The surface that this nanobody covers on its target, the ascorbate-specific PTS system EIIA component from Fusobacterium, is built mostly from helices and loops. It includes a hydrophobic patch of methionine and leucine, an acidic edge, an aromatic region, and a polar loop bearing histidine and arginine.

The target sequence is: MLKNAVKGRVNIVENVNDWKEAITLAAKPLVEDGSVENSYIDAMIANVNKFGTYIVIAPKVAMPHSRPEDGVNKNCVSLLKVNEGVLFEGEEEKVYVFFVLGAVNSDSHIETLMELMELIEDEEKIDEIIEAGNVQEIMDLI

The starting nanobody sequence is: QVQLVESGGGLVQAGGSLRLSCAASGSNSIFFQSGWYRQAPGKQRELVAAISRTGRFRYADSVKGRFTLSRDNAKNTVYLQMNSLKPEDTAVYYCNVMDGGTYWGQGTQVTVSS

Structure prediction before any mutation:
Amino acid sequence: MLKNAVKGRVNIVENVNDWKEAITLAAKPLVEDGSVENSYIDAMIANVNKFGTYIVIAPKVAMPHSRPEDGVNKNCVSLLKVNEGVLFEGEEEKVYVFFVLGAVNSDSHIETLMELMELIEDEEKIDEIIEAGNVQEIMDLI
Amino acid sequence: QVQLVESGGGLVQAGGSLRLSCAASGSNSIFFQSGWYRQAPGKQRELVAAISRTGRFRYADSVKGRFTLSRDNAKNTVYLQMNSLKPEDTAVYYCNVMDGGTYWGQGTQVTVSS
């Protein structure tokens, strides 16, 4: 379940300097618990530089991710909310919610990924997450 | 490893049509997103069309009403039907799939002459 997967890995910050810092902060709990290596953060940033803002997958939401060989040790997901939002180059709308995704393979994580996609596509629920005042309120919404 | 085979690109006159295909192989994984991005010289790669596993479509505003994405799950293939092509659609088109990781095709050139 998505709720269990993000437990202890949900954070709120007021602002960040740019999208690179947002990705780094969103991934930090996953580095700290050993789910991903620091090289995974480097790979996610490199992907955006190389392939553009494909990680902005719905209004106000980005899902940074890369390949398992870039440093994923176990299936994981984190959530960072940036209250003031982040503007990616070439985008006209800010992103407020960052889900970092690490997967060793898709088969063992598919149910969590399906729940994540249903959440990301639910614009009302995303707006409620953006308006949440603390981590527990976010956890109650997922 | 997921391997992507793209086909269907080429040269076409403005107003014409092309159909792109992207077949995924090397895994029985179910993709949570599949679609097409494009990159013109000197520009960033941009979304053209994507379909989520839940069946939600996304299209770039510049292609809405002209391009149609479809998916054949039995063949693990996505198709991009491109109608009413314009010179500004000229780009390399890349297939992209996501199954927890992200995978890109090598790209297929679409050139629309005026």

All structures and effects described here come from computation, and none was measured experimentally. Each mutant is built on the current lead, initially the starting nanobody, and compared with it. Substitutions are always in the binder.

The first mutant combines R56→Y in CDR2 with G101→S in CDR3, and is predicted to bind better. Tyrosine still rests against target E121, but replaces the salt bridge to target E123 with a hydrogen bond, while serine only grazes the target's polar loop. Binder T102 exchanges a backbone hydrogen bond to target R67 for a hydrogen bond to H65. Neither substitution can be credited alone, and both are carried forward.

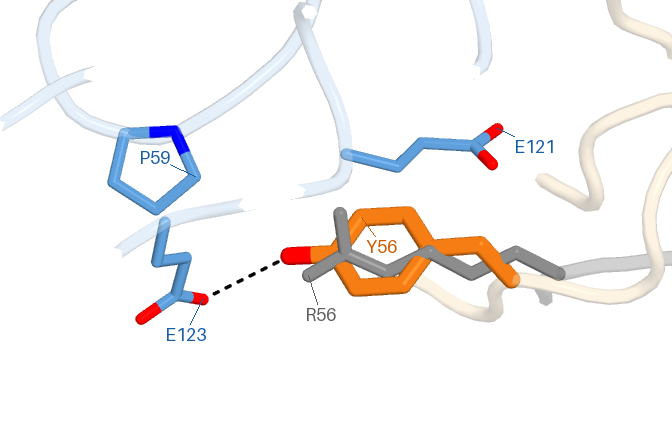
R56→Y beside target E121 and E123, with the old side chain in gray, the new one in orange and target residues in blue. Here and below, any dashes link polar atoms that lie close in one sampled model; the description keeps to bonds found in a majority of the models.

With R53→L in CDR2 and Y103→F in CDR3, predicted affinity is essentially unchanged. Leucine extends the arginine's contact with target M114 to I110 and L113, whereas neither aromatic residue at binder position 103 engages the target steadily. Binder T102 loses its hydrogen bond to target H65, which may offset the added packing. Neither substitution is kept.

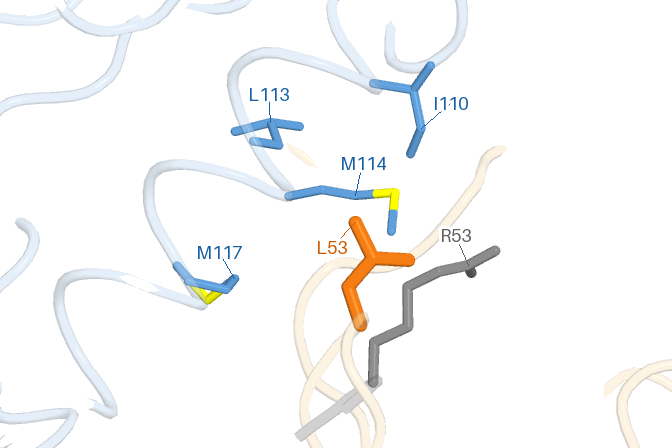
R53→L with target I110, L113, M114 and M117.

Pairing Y56→E with G100→N in CDR3 is expected to reduce affinity. Glutamate puts a negative charge near target E121 and E123, where tyrosine had packed and hydrogen-bonded. Asparagine reaches target A103 and S106 and bonds to the nearby backbone, but binder D99 loses its contact with S106. Charge repulsion is a plausible cause, although the asparagine may also contribute.

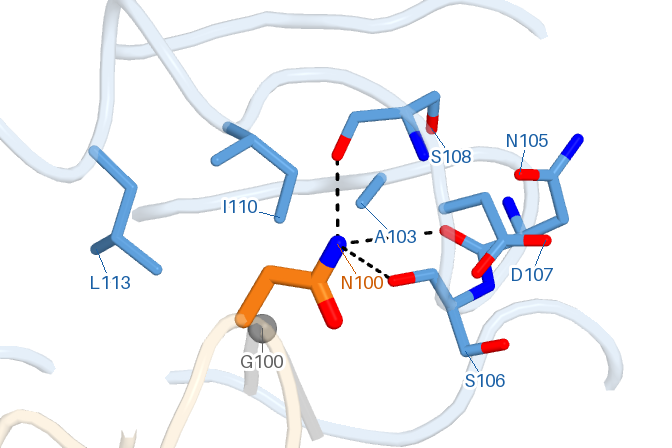
G100→N among target A103, N105, S106 and S108.

The CDR2 mutant S52→T comes out behind in the prediction. Threonine preserves the serine's hydrogen bond to target E121 and adds packing against M117 and E121, while binder T102 loses its bond to target H65. The local contacts do not explain the decline, though a branched side chain may shift how the binder sits.

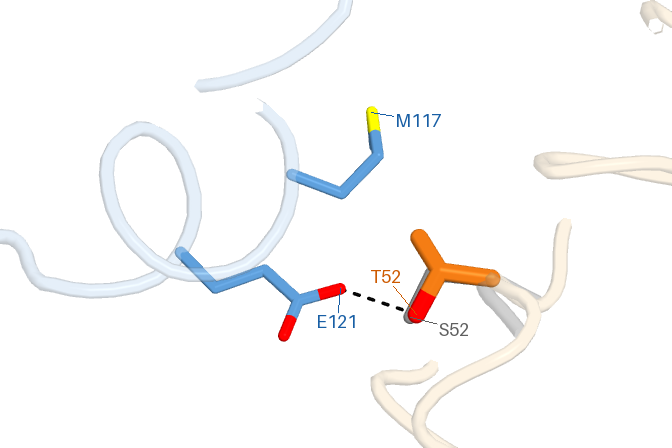
S52→T next to target M117 and E121.

Predicted affinity rises with S101→Q. Where serine merely brushed the polar loop, glutamine lies against target R67 and P68, probably because its longer side chain spans a gap that serine cannot. This mutant becomes the current lead.

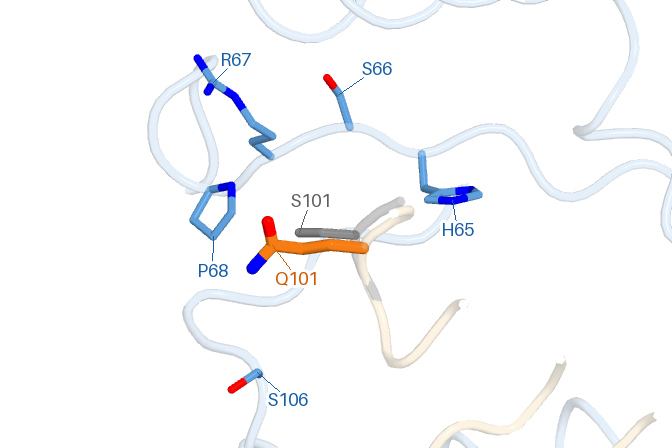
S101→Q alongside target H65, S66, R67 and P68.

R58→V, in CDR2, is predicted to bind far worse. Arginine had packed against target I57 and hydrogen-bonded to the backbone there, which a short, nonpolar valine side chain cannot do. The mutant cannot be placed reliably on the target, so the loss of an anchor is an inference from the earlier structure.

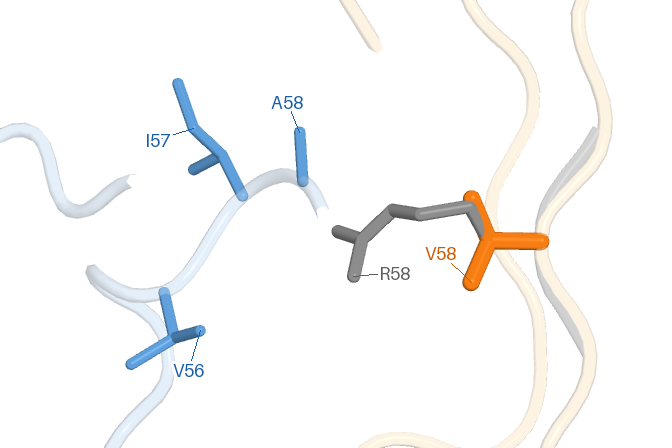
R58→V laid onto the earlier design's pose, with target V56, I57 and A58.

Introducing G100→D lowers predicted affinity. Glycine made only glancing contact, whereas aspartate meets target A103, S106 and L113 and bonds to the S106 backbone. Elsewhere, binder S29 loses its hydrogen bond to target S106, and binder Q101 its contact with target R67. Accommodating a charged group here may cost more than the new contacts return.

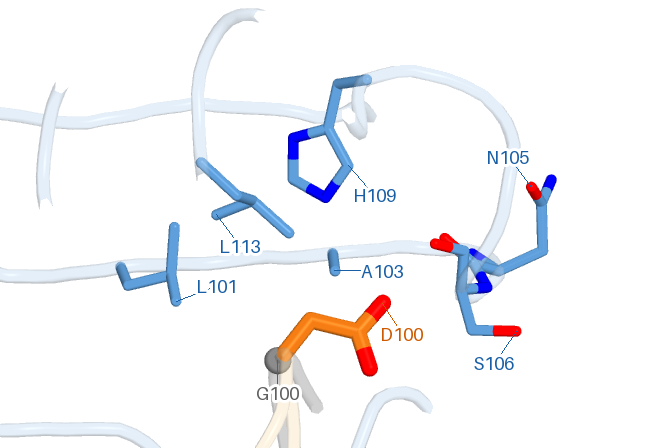
G100→D with target A103, S106 and L113.

A smaller substitution at the same position, G100→S, leaves the prediction about level. Serine hydrogen-bonds to the backbone of target N105, and binder F32 and M98 rearrange their contacts with the target's methionines. The site appears to tolerate a small neutral side chain without rewarding it, and the current lead retains glycine.

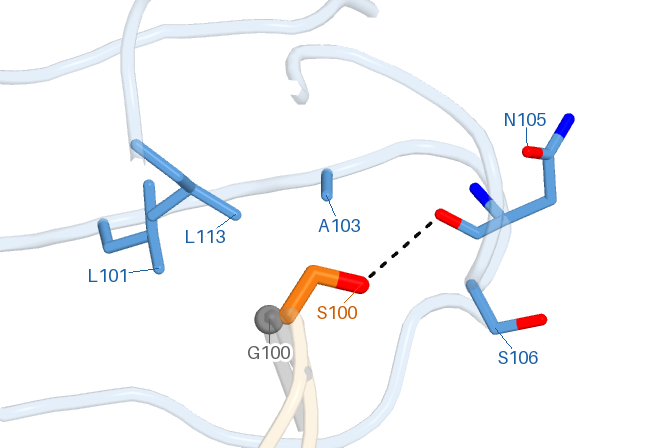
G100→S near target A103, N105 and S106.

Y56→N is predicted to bind about as well as the current lead, and is not adopted. Asparagine stays against target E121 and hydrogen-bonds to it, in place of the tyrosine's bond to E123. This suggests that a neutral hydrogen-bond donor suits the acidic edge, with or without an aromatic ring.

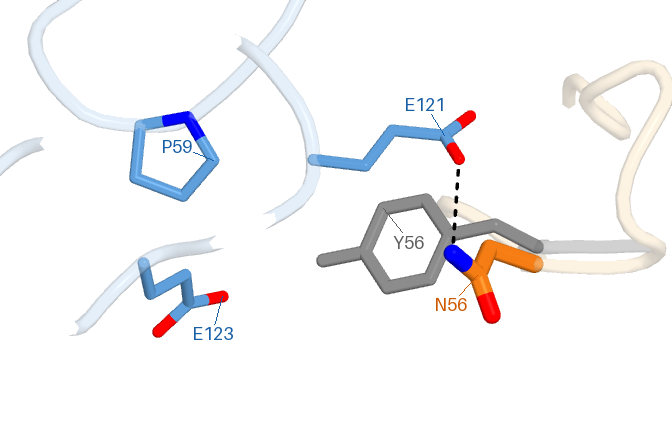
Y56→N beside target E121 and E123.

In CDR1, F32→L is expected to enhance affinity. Phenylalanine lay against target M63 and M117; leucine instead contacts target L113 and M114, and binder M98 takes over M63 and M117. This division of the hydrophobic patch may give a better fit, even though binder S29 loses its bond to target S106 and binder Q101 its contact with target P68. Leucine joins Y56 and Q101 in the current lead.

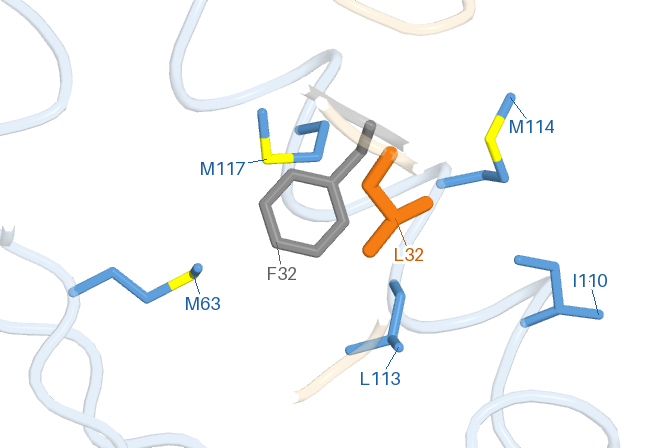
F32→L among target M63, L113, M114 and M117.

Predicted affinity falls sharply with L32→D. The leucine had rested on target L113 and M114, and no dependable binding arrangement emerges for the aspartate mutant. The likely reason is that a carboxylate must shed water to approach this nonpolar surface and finds no partner there.

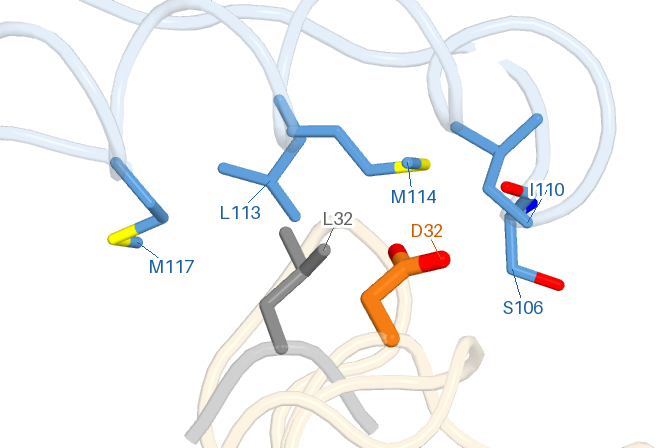
L32→D with target I110, L113, M114 and M117.

The CDR3 substitution M98→L makes no clear difference to predicted affinity. Leucine preserves the contacts with target M63 and M117 and adds one with H65. Either hydrophobic side chain seems able to fill this space, and methionine stays.

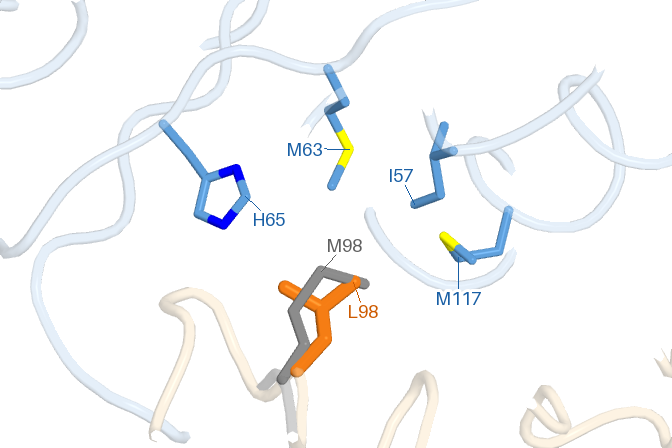
M98→L against target M63, H65 and M117.

T54→S, in CDR2, comes out even in the prediction. Both residues hydrogen-bond to target E121, so the threonine's methyl group appears to contribute little. The current lead is unchanged.

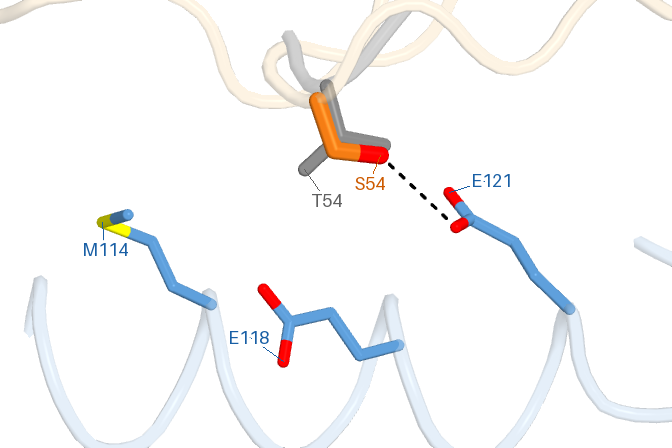
T54→S near target E118 and E121.

With I30→V in CDR1, predicted affinity holds steady. Valine settles against target I110, which isoleucine only skimmed, but the closer contact brings no evident benefit and the substitution is set aside.

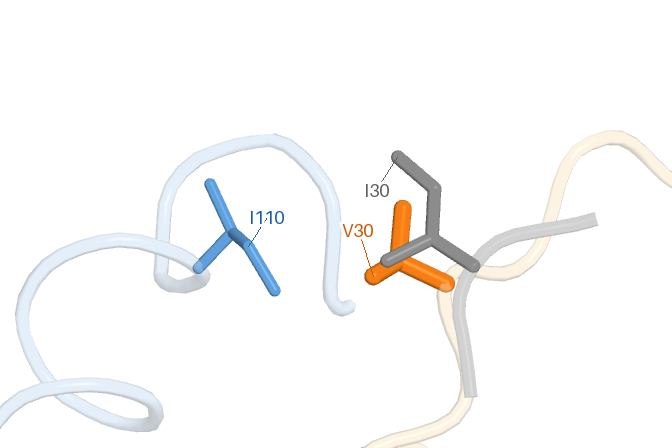
I30→V beside target I110.

The mutant S52→G is expected to bind much like the current lead. The serine's hydrogen bond to target E121 disappears, but the backbones of binder R53 and T54 now bond to that glutamate, and T54 also contacts target E118. The loop apparently compensates, so this position seems to accept a smaller residue more readily than the bulkier threonine. Serine is retained.

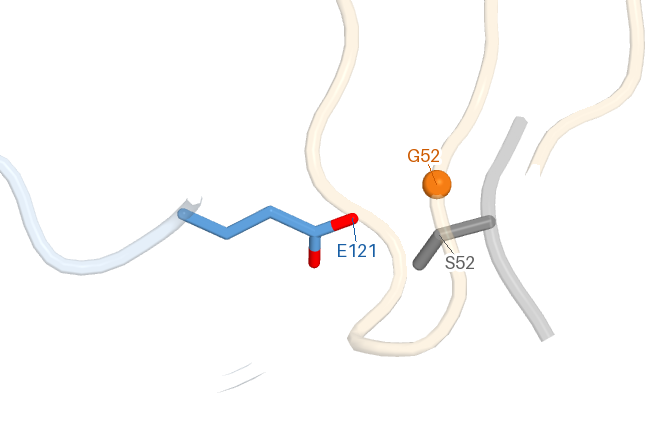
S52→G next to target E121.

Combining I30→V with R53→E gives a mutant that is predicted to bind worse. Valine here scarcely reaches target I110, and glutamate lies on target M114 as arginine did. Because I30→V alone was neutral, R53→E is the likelier cause, perhaps by bringing negative charge toward the target's acidic edge.

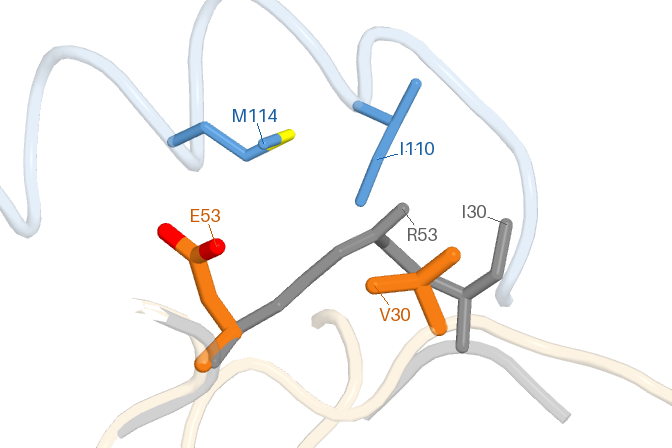
R53→E and I30→V with target I110 and M114.

Together, Y56→N and G100→D come out behind in the prediction. Asparagine keeps the contact with target E121 and adds a hydrogen bond to it. Aspartate again presses against target A103 and S106 and bonds to the S106 backbone, while binder L32 loses contact with target M114. The corresponding single mutants point to the aspartate as the probable liability.

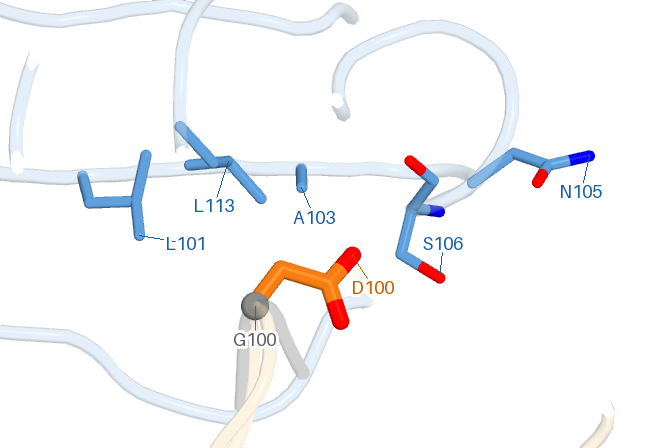
G100→D among target A103, N105 and S106.

The best design overall carries F32→L, R56→Y and G101→Q. It is predicted to bind far better than the starting nanobody, and its interface is modelled with confidence.

Its sequence is: QVQLVESGGGLVQAGGSLRLSCAASGSNSIFLQSGWYRQAPGKQRELVAAISRTGYFRYADSVKGRFTLSRDNAKNTVYLQMNSLKPEDTAVYYCNVMDGQTYWGQGTQVTVSS

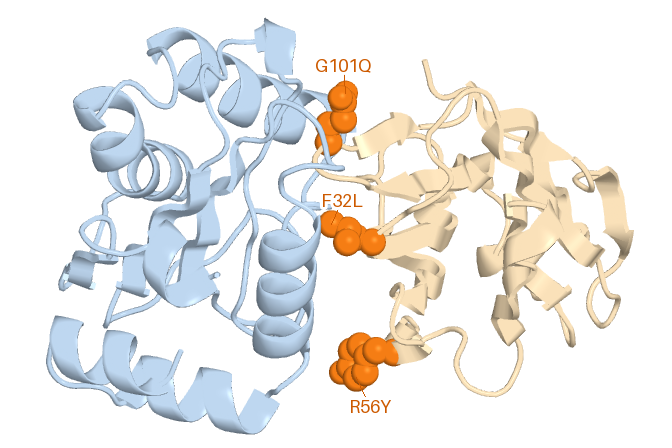
The final complex, with the target in pale blue, the binder in pale orange and the side chains of F32→L, R56→Y and G101→Q as orange spheres.

The predictions favor a binder that covers the target's hydrophobic patch with nonpolar side chains: leucine at position 32, supported by methionine or leucine at 98. They also favor arginine at 58, bonding to the backbone of target I57, and glutamine at 101, long enough to reach target R67. At the acidic edge, the preferred binder residues are neutral: serine or glycine at 52, threonine or serine at 54, and tyrosine or asparagine at 56. Binder framework residues Y37, R45 and W104 cover the aromatic region at target F51 and Y54, although no substitution tests their importance.

The predictions chiefly disfavor acidic side chains at this interface, most clearly at binder positions 32 and 100, and probably at 53 and 56, where the evidence comes from double mutants. They also argue against valine at 58 and threonine at 52. Additional contacts alone do not ensure higher predicted affinity, and position 100 is best left small and uncharged.